# Mutations at the interface of a minibinder and a Bacillota cytoplasmic protein

The site on this target, a cytoplasmic protein from Bacillota, poses a mixed chemical problem. Its loops carry acidic side chains that are costly to bury without polar partners, while its helices present aromatic rings. A 90-residue minibinder meets both surfaces with its first and third helices. All structures and binding effects described here are computed predictions, not measurements.

Target sequence: MMEYIKAHKYSSNHRNQLLRDKKCGCFYCLKIFSPKEIVDWVEDIGGTGICPYCGTDSIISESSGYQITKEFLIEMKNYWFNKNNNE

Starting binder: GNESTKEIKIKIIKPFVKEIRKVLTKIVKEYKENGNTLTKEELKEILEEVAEEFLEEIKEELGEEAVTDEVKDQIDAKLYARTNYFVSQQ

Computed backbone of the complex, before any changes:
């Protein structure tokens, strides 16, 4: 299974990780930013951060164990959000 | 998009994301309690209905012009991503 597929499970229920991490990224709008900028949350069991730049619940952070790079976020975007790449 | 366009988009997308999470929690619970298996096709249809109803409410609150092509595209992409994740869990 490709790493950008496995990484999706680390994009939710991650409030505790986000509060500790210094770097996160959104795989919809591709912004990389500090978790301190997160001001809105889905109130699920673990708390899910909402991207302050695009509004999507698609944030992945350092605690996922994946590198938070533009290239990795683009791979995630292409797989998860882009129908044309998965057909 | 300018600042006001980005602000309107976020005002639409944030509550949509929260609504989808709420619907998913409810539907998964109901299917499990009834002994039913939710299919990809059933999930897609449910989420599309939720999106249609949500967008009608947005048009009433913010006007039809608030539901731009960019907003529709982001909502469609989110529905697509959610169904893909559901399949990956099976």
């Amino acid at each position: 299974m490709m790493e950008y597929i496995k990484a999706h499970k680390y994009s939710s229920n991650h409030r505790n990780q986000l509060l500790r991490d210094k770097k996160c990224g959104c795989f919809y709008c591709l912004k990389i930013f500090s978790p301190k900028e997160i001001v809105d949350w889905v109130e699920d069991i673990g708390g899910t951060g909402i991207c302050p730049y695009c509004g999507t619940d698609s944030i992945i952070s350092e605690s996922s164990g994946y590198q938070i790079t533009k290239e990795f976020l683009i791979e995630m975007k292409n797989y998860w959000f882009n129908k044309n790449n998965n057909e | 998009g300018n600042e006001s366009t980005k602000e309107i988009k976020i005002k639409i997308i944030k509550p949509f994301v929260k609504e989808i999470r709420k619907v998913l929690t409810k539907i998964v619970k109901e299917y499990k309690e009834n002994g039913n298996t939710l299919t990809k096709e059933e999930l897609k249809e449910i989420l599309e209905e939720v999106a249609e109803e949500f967008l009608e409410e947005i048009k009433e609150e913010l006007g039809e012009e608030a539901v731009t092509d960019e907003v529709k595209d982001q909502i469609d992409a989110k529905l697509y991503a959610r169904t893909n994740y559901f399949v990956s869990q099976q």

Every mutation is in the binder, and each variant is built on the best design so far.

## The loops and the aromatic patch

Engineered into the starting design, I10S+I13F+K14M+Q74I greatly loosens predicted binding. Ser10 gives up packing against target Tyr53 and Cys54, Phe13 only grazes the target, and Met14 loses the salt bridge to target Asp40. Ile74 cannot make glutamine's hydrogen bonds to target Thr56 and the Cys54 backbone. Any of these losses could contribute.

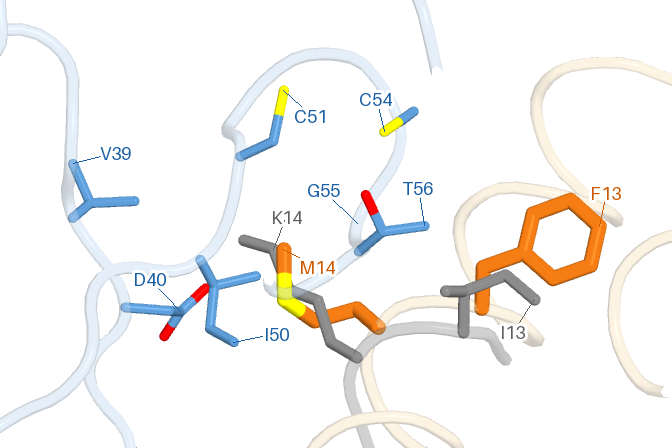
K14M and I13F near target Asp40, Ile50 and Gly55, with old side chains gray, new ones orange and target residues blue. Each close-up shows one of several predicted models, with close polar atoms joined by dashes; the description keeps to bonds found in a majority of the models.

With N84Y, the predicted affinity falls. The tyrosine keeps the contact with target Trp80 and adds packing and a hydrogen bond to target Tyr79. However, binder Tyr80 loses its contacts with target Phe81 and Asn86, so the new ring may gain at a neighbor's expense.

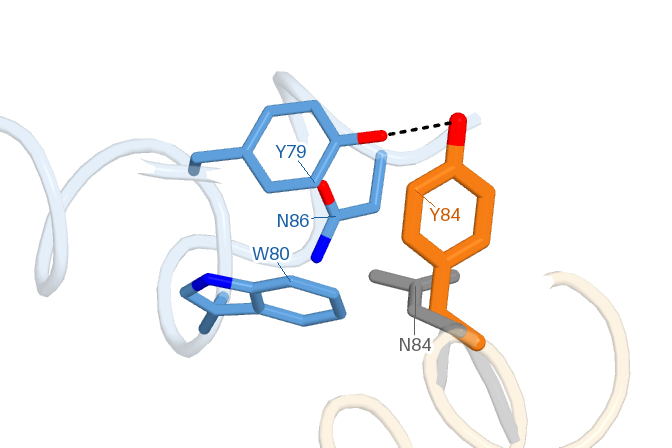
N84Y beside target Tyr79, Trp80 and Asn86.

For I13V+K14S+V17I+S88N, modelled binding is on par with that of the starting design. Val13 still meets target Gly55, and Ser14 replaces the salt bridge to target Asp40 with a hydrogen bond. Ile17 adds contact with target Thr56, and Asn88 hydrogen-bonds to target Tyr79, so gains and losses may cancel.

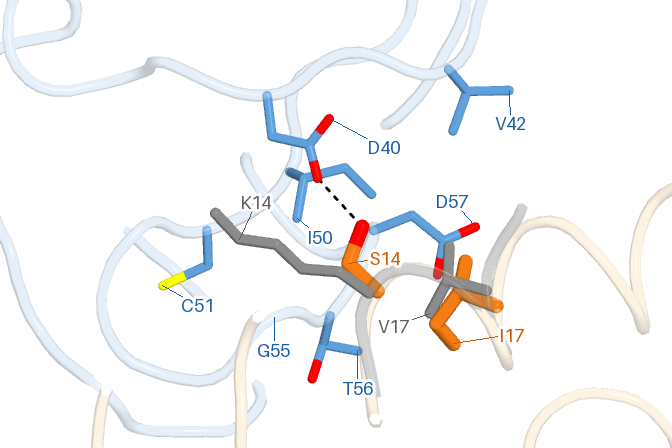
K14S and V17I with target Asp40, Thr56 and Asp57.

Of the starting design and the S88R variant, neither is predicted to be the better binder. Arginine rests against target Trp80, which serine only brushes, but the added contact brings no evident benefit.

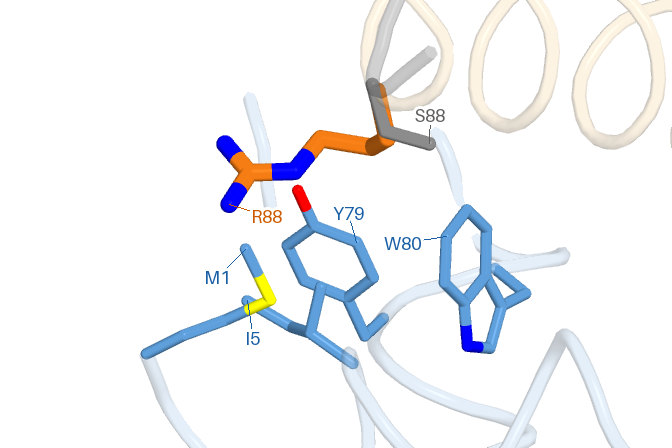
S88R near target Tyr79 and Trp80.

With V17K+A77Y+K78N+Y80I in place, computed binding stays level. Lys17 gains a salt bridge to target Asp57 as position 78 trades its own for a hydrogen bond. Tyr77 spreads across target His8, Phe27, Asp57, Trp80 and Phe81, while Ile80 retains only target Trp80. The binder also docks differently, which limits comparison of individual side chains.

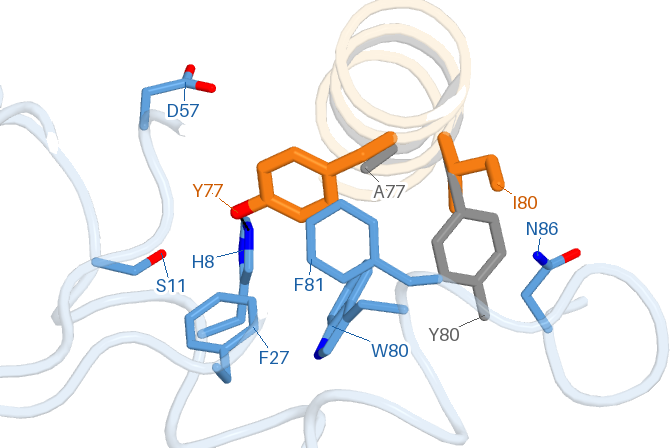
Y80I and A77Y near target His8, Trp80 and Phe81, with the old binder overlaid on the new pose.

The D73E+A77G+N84S+Y85H form is predicted to grip the target less tightly. Position 73 makes no lasting contact either way, Ser84 still touches target Trp80, and His85 adds a hydrogen bond to target His8. Gly77 loses most of alanine's packing against target Phe81 and may destabilize the helix, though its effect is not isolated.

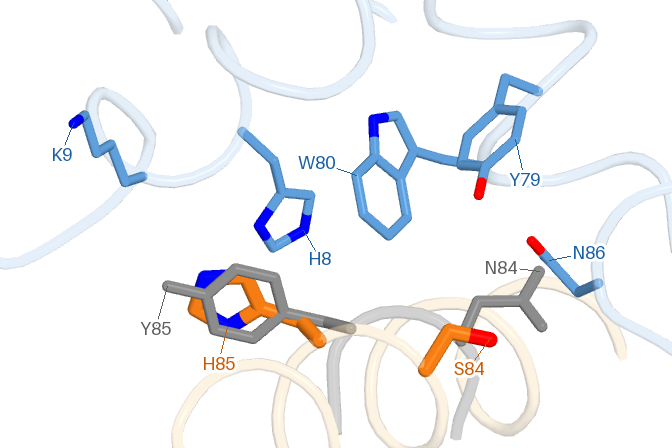
Y85H and N84S beside target His8 and Trp80.

## The acidic residues

Introduced into the starting design, K18V+R21Y+Q74A+Y80L sharply loosens modelled binding. Position 18 loses its salt bridge to target Asp40, and position 21 loses those to target Asp44 and Asp57, although Tyr21 hydrogen-bonds to the latter. Ala74 drops glutamine's hydrogen bonds, and Leu80 leaves target Trp80 and Phe81. Both charge pairing and aromatic packing probably suffer.

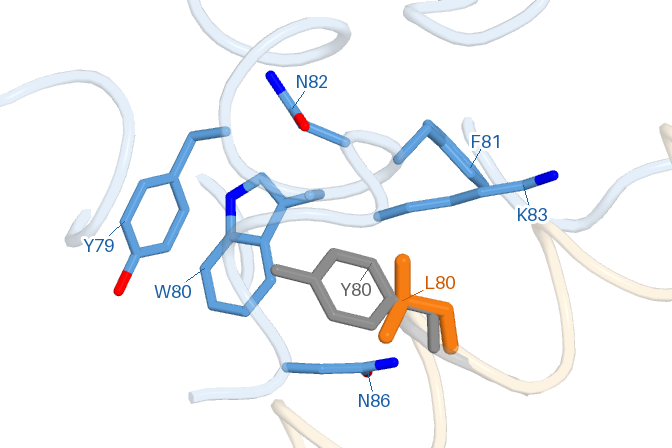
Y80L near target Trp80, Phe81, Asn82 and Lys83.

With I13V+K14L+K78S+R82L, the expected affinity falls steeply. Val13 and Leu14 preserve the earlier packing, but the salt bridges from position 14 to target Asp40 and from positions 78 and 82 to target Asp57 disappear. Stripping several positive partners from these carboxylates is a likely cause.

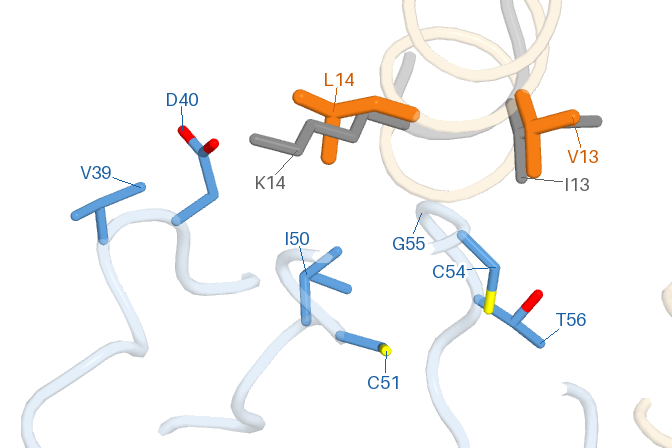
K14L and I13V with target Asp40, Ile50 and Gly55.

## The third helix and target Tyr79 to Lys83

For N84K, predicted binding is stronger than that of the starting design. Asparagine contacts only target Trp80, whereas lysine also lies along target Tyr79 and hydrogen-bonds to its backbone. A long, flexible donor appears to suit this spot, even though binder Tyr80 loses its hydrogen bond to target Asn86. N84K is carried forward.

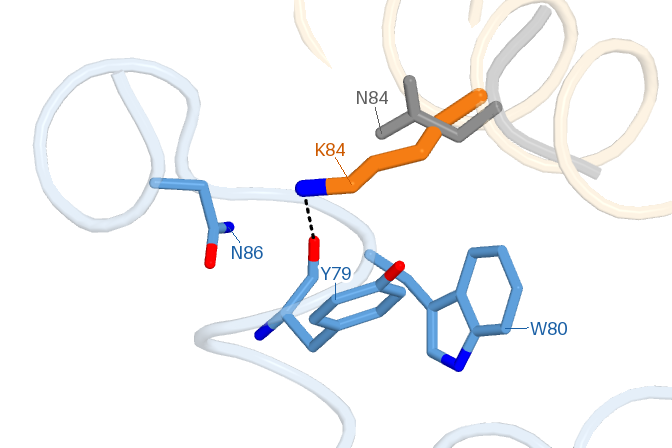
N84K beside target Tyr79, Trp80 and Asn86.

Of the best design so far and the Q74T+Y80R+K84A+Y85L variant, the better predicted binder is the former, by a wide margin. Ala84 loses target Tyr79, and Arg80 exchanges aromatic packing for a hydrogen bond to the backbone of target Phe81. Binder Lys18 also loses its salt bridge to target Asp40. Thr74 gains a hydrogen bond to target Tyr28 and Leu85 keeps tyrosine's contacts, apparently without compensating.

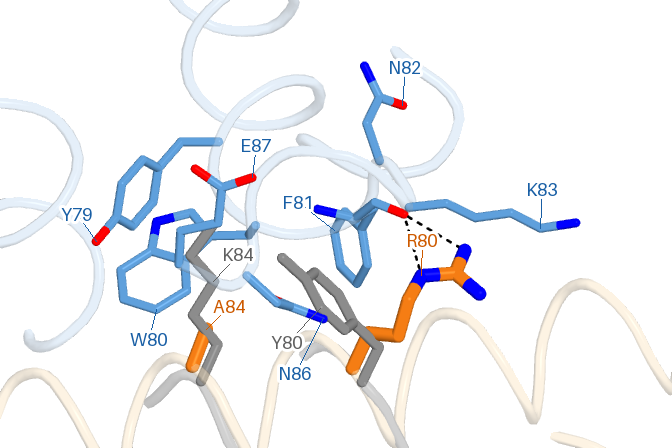
Y80R and K84A near target Tyr79, Trp80, Phe81 and Lys83.

With K9L+Y80R+R82Q+K84D in place, computed binding falls sharply. In the best design so far, Lys9 hydrogen-bonds to the backbone of target Pro52, but leucine makes no lasting contact. Arg80 barely reaches the target, Gln82 loses the salt bridge to target Asp57, and Asp84 cannot donate a hydrogen bond to the backbone of target Tyr79. The cost may be spread over both helices.

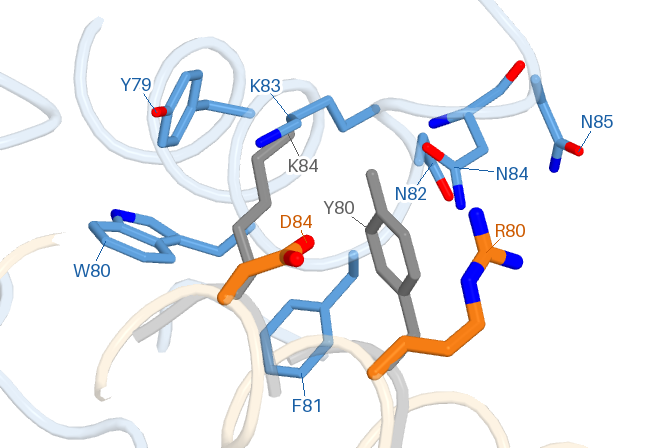
Y80R and K84D near target Tyr79, Trp80 and Phe81.

The I58V+K72L+Y80H+R82K form is expected to grip the target about as tightly as the best design so far. Positions 58 and 72 lack stable target contacts, and His80 retains target Phe81 and Lys83. Lys82 preserves the salt bridge to target Asp57, suggesting that charge matters more here than arginine's shape.

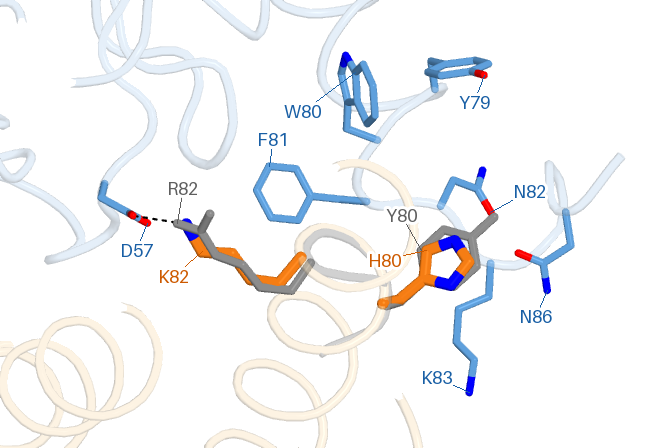
Y80H and R82K with target Asp57, Phe81 and Lys83.

Engineered into the best design so far, A81S+R82K+T83V+K84Q preserves predicted binding. Ser81 still meets target Phe81, Lys82 pairs with target Asp57, and position 83 stays off the interface. Gln84 keeps the hydrogen bond to the backbone of target Tyr79, so a long neutral donor may serve in place of lysine.

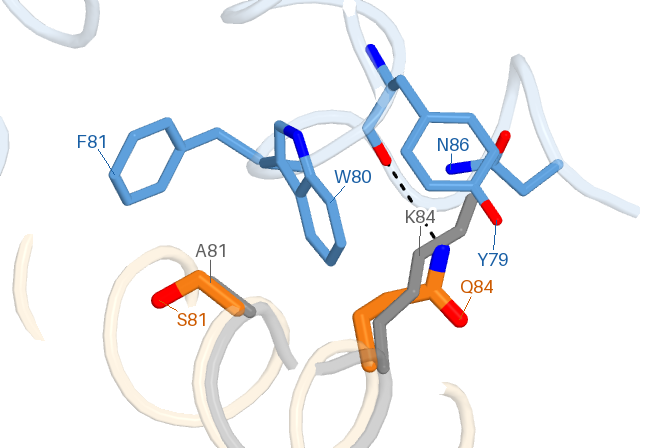
K84Q and A81S beside target Tyr79, Trp80 and Phe81.

## The surface from target Asp40 to Asp57

With K14R, the modelled affinity stays where it was. Arginine touches target Asp40 but lacks lysine's salt bridge and its packing against target Ile50 and Gly55. These particular contacts therefore seem dispensable.

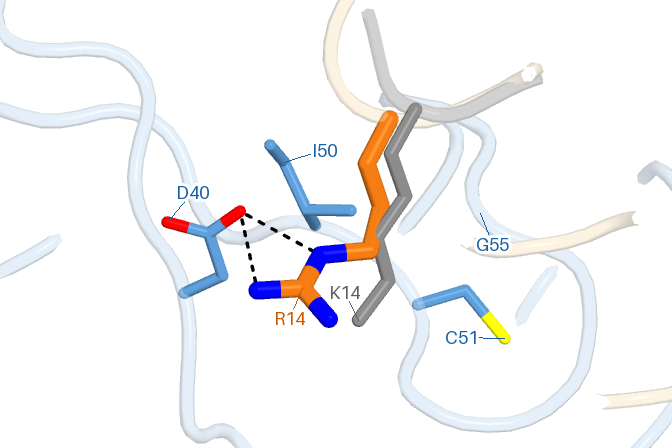
K14R near target Asp40, Ile50 and Gly55.

For K9E+K78Y+R82L+K84P, computed binding is far weaker than that of the best design so far. Glu9 and Leu82 lose hold of the target, removing a salt bridge to its Asp57, while position 78 shifts its hydrogen bond from target Thr56 to Asp57. Pro84 abandons target Tyr79 and Trp80 and may also distort the binder's helix.

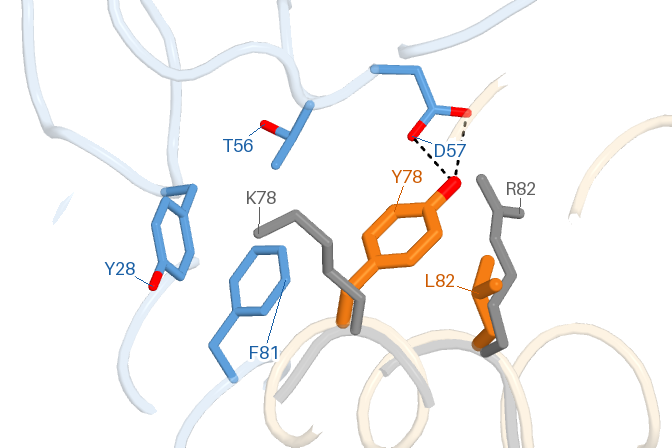
K78Y and R82L with target Thr56 and Asp57.

Of the best design so far and the I13M+K14R+V17T+Q74M variant, the better predicted binder is the variant. Thr17 keeps valine's contact with target Asp57, reaches target Ile50 and hydrogen-bonds to the backbone of target Gly55. Met74 adds target Cys54 to the existing Tyr28 contact, while Met13 stays against target Gly55. Since K14R alone is neutral, Thr17 and Met74 are plausible contributors, but neither is isolated. All four mutations are carried forward.

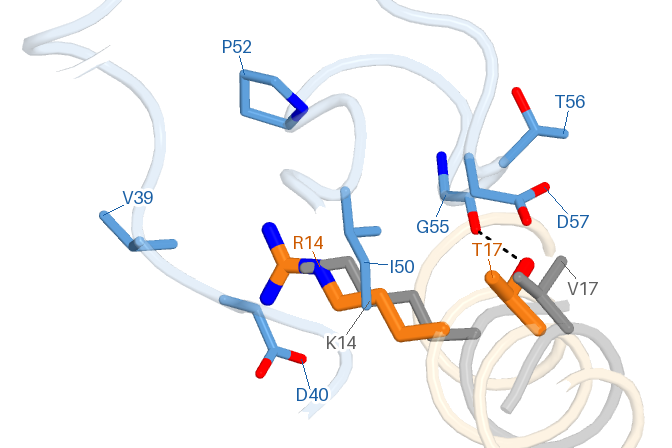
K14R and V17T near target Asp40, Ile50, Gly55 and Asp57.

## Contacts near target Phe81 and Asp44

With Y80H in place, predicted binding stays level. Histidine gives up target Trp80 but holds Phe81 and Lys83, suggesting that a smaller aromatic ring suffices.

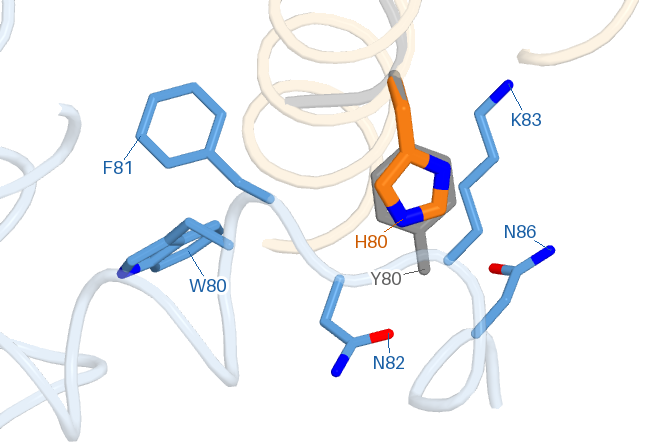
Y80H beside target Trp80, Phe81 and Lys83.

The R21F+D76N+K84Q+Y85L form is modelled to grip the target about as tightly as the best design so far. Phe21 lies against target Val42 and Asp44 without arginine's salt bridges, and Asn76 loses a marginal contact with target Lys83. Gln84 keeps the backbone hydrogen bond, and Leu85 still meets target His8 and Trp80. Packing may offset the lost charges, though the contacts do not settle this.

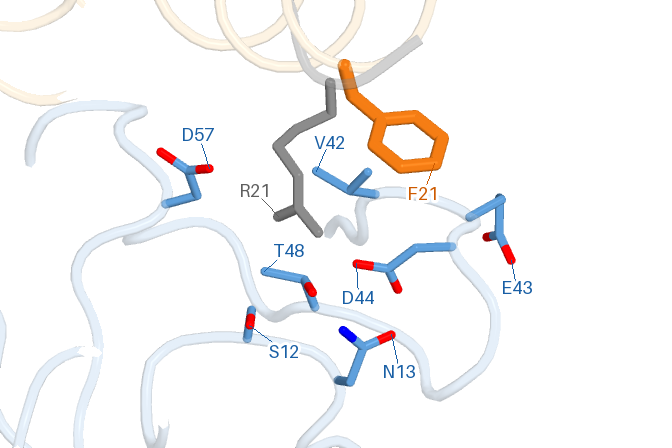
R21F near target Val42, Asp44 and Asp57.

## What the target wants from a binder

The best design overall carries I13M+K14R+V17T+Q74M+N84K. It is predicted to bind far more strongly than the starting design, with a confidently modelled interface.

Final binder: GNESTKEIKIKIMRPFTKEIRKVLTKIVKEYKENGNTLTKEELKEILEEVAEEFLEEIKEELGEEAVTDEVKDMIDAKLYARTKYFVSQQ

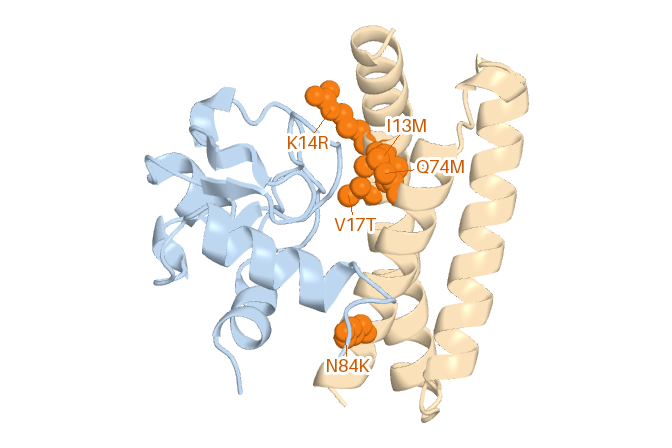
The final complex, with the target pale blue, the binder pale orange and side chains that differ from the start as orange spheres.

At the aromatic patch, the predictions favor a long, flexible hydrogen-bond donor at binder position 84, reaching the backbone of target Tyr79. Lysine there is the only mutation shown to help alone, and glutamine is tolerated in combinations. Position 80 accepts tyrosine or histidine against target Phe81, and position 85 accepts tyrosine or leucine against target His8 and Trp80.

Along the loops, the predictions favor arginine or lysine at binder position 82, paired with target Asp57. They also favor, as part of a set, Thr17 against the target's Gly55 backbone and Met74 against its Tyr28 and Cys54. Binder Ile10, Lys18 and Lys78 supply further packing and salt bridges, whereas the bridges from positions 14 and 21 appear replaceable.

The predictions disfavor tyrosine at position 84. They also argue against removing several positive residues at once, a neutral residue at 82, arginine at 80, short or beta-branched residues at 74, and alanine, aspartate or proline at 84, although these warnings rest on combined mutations.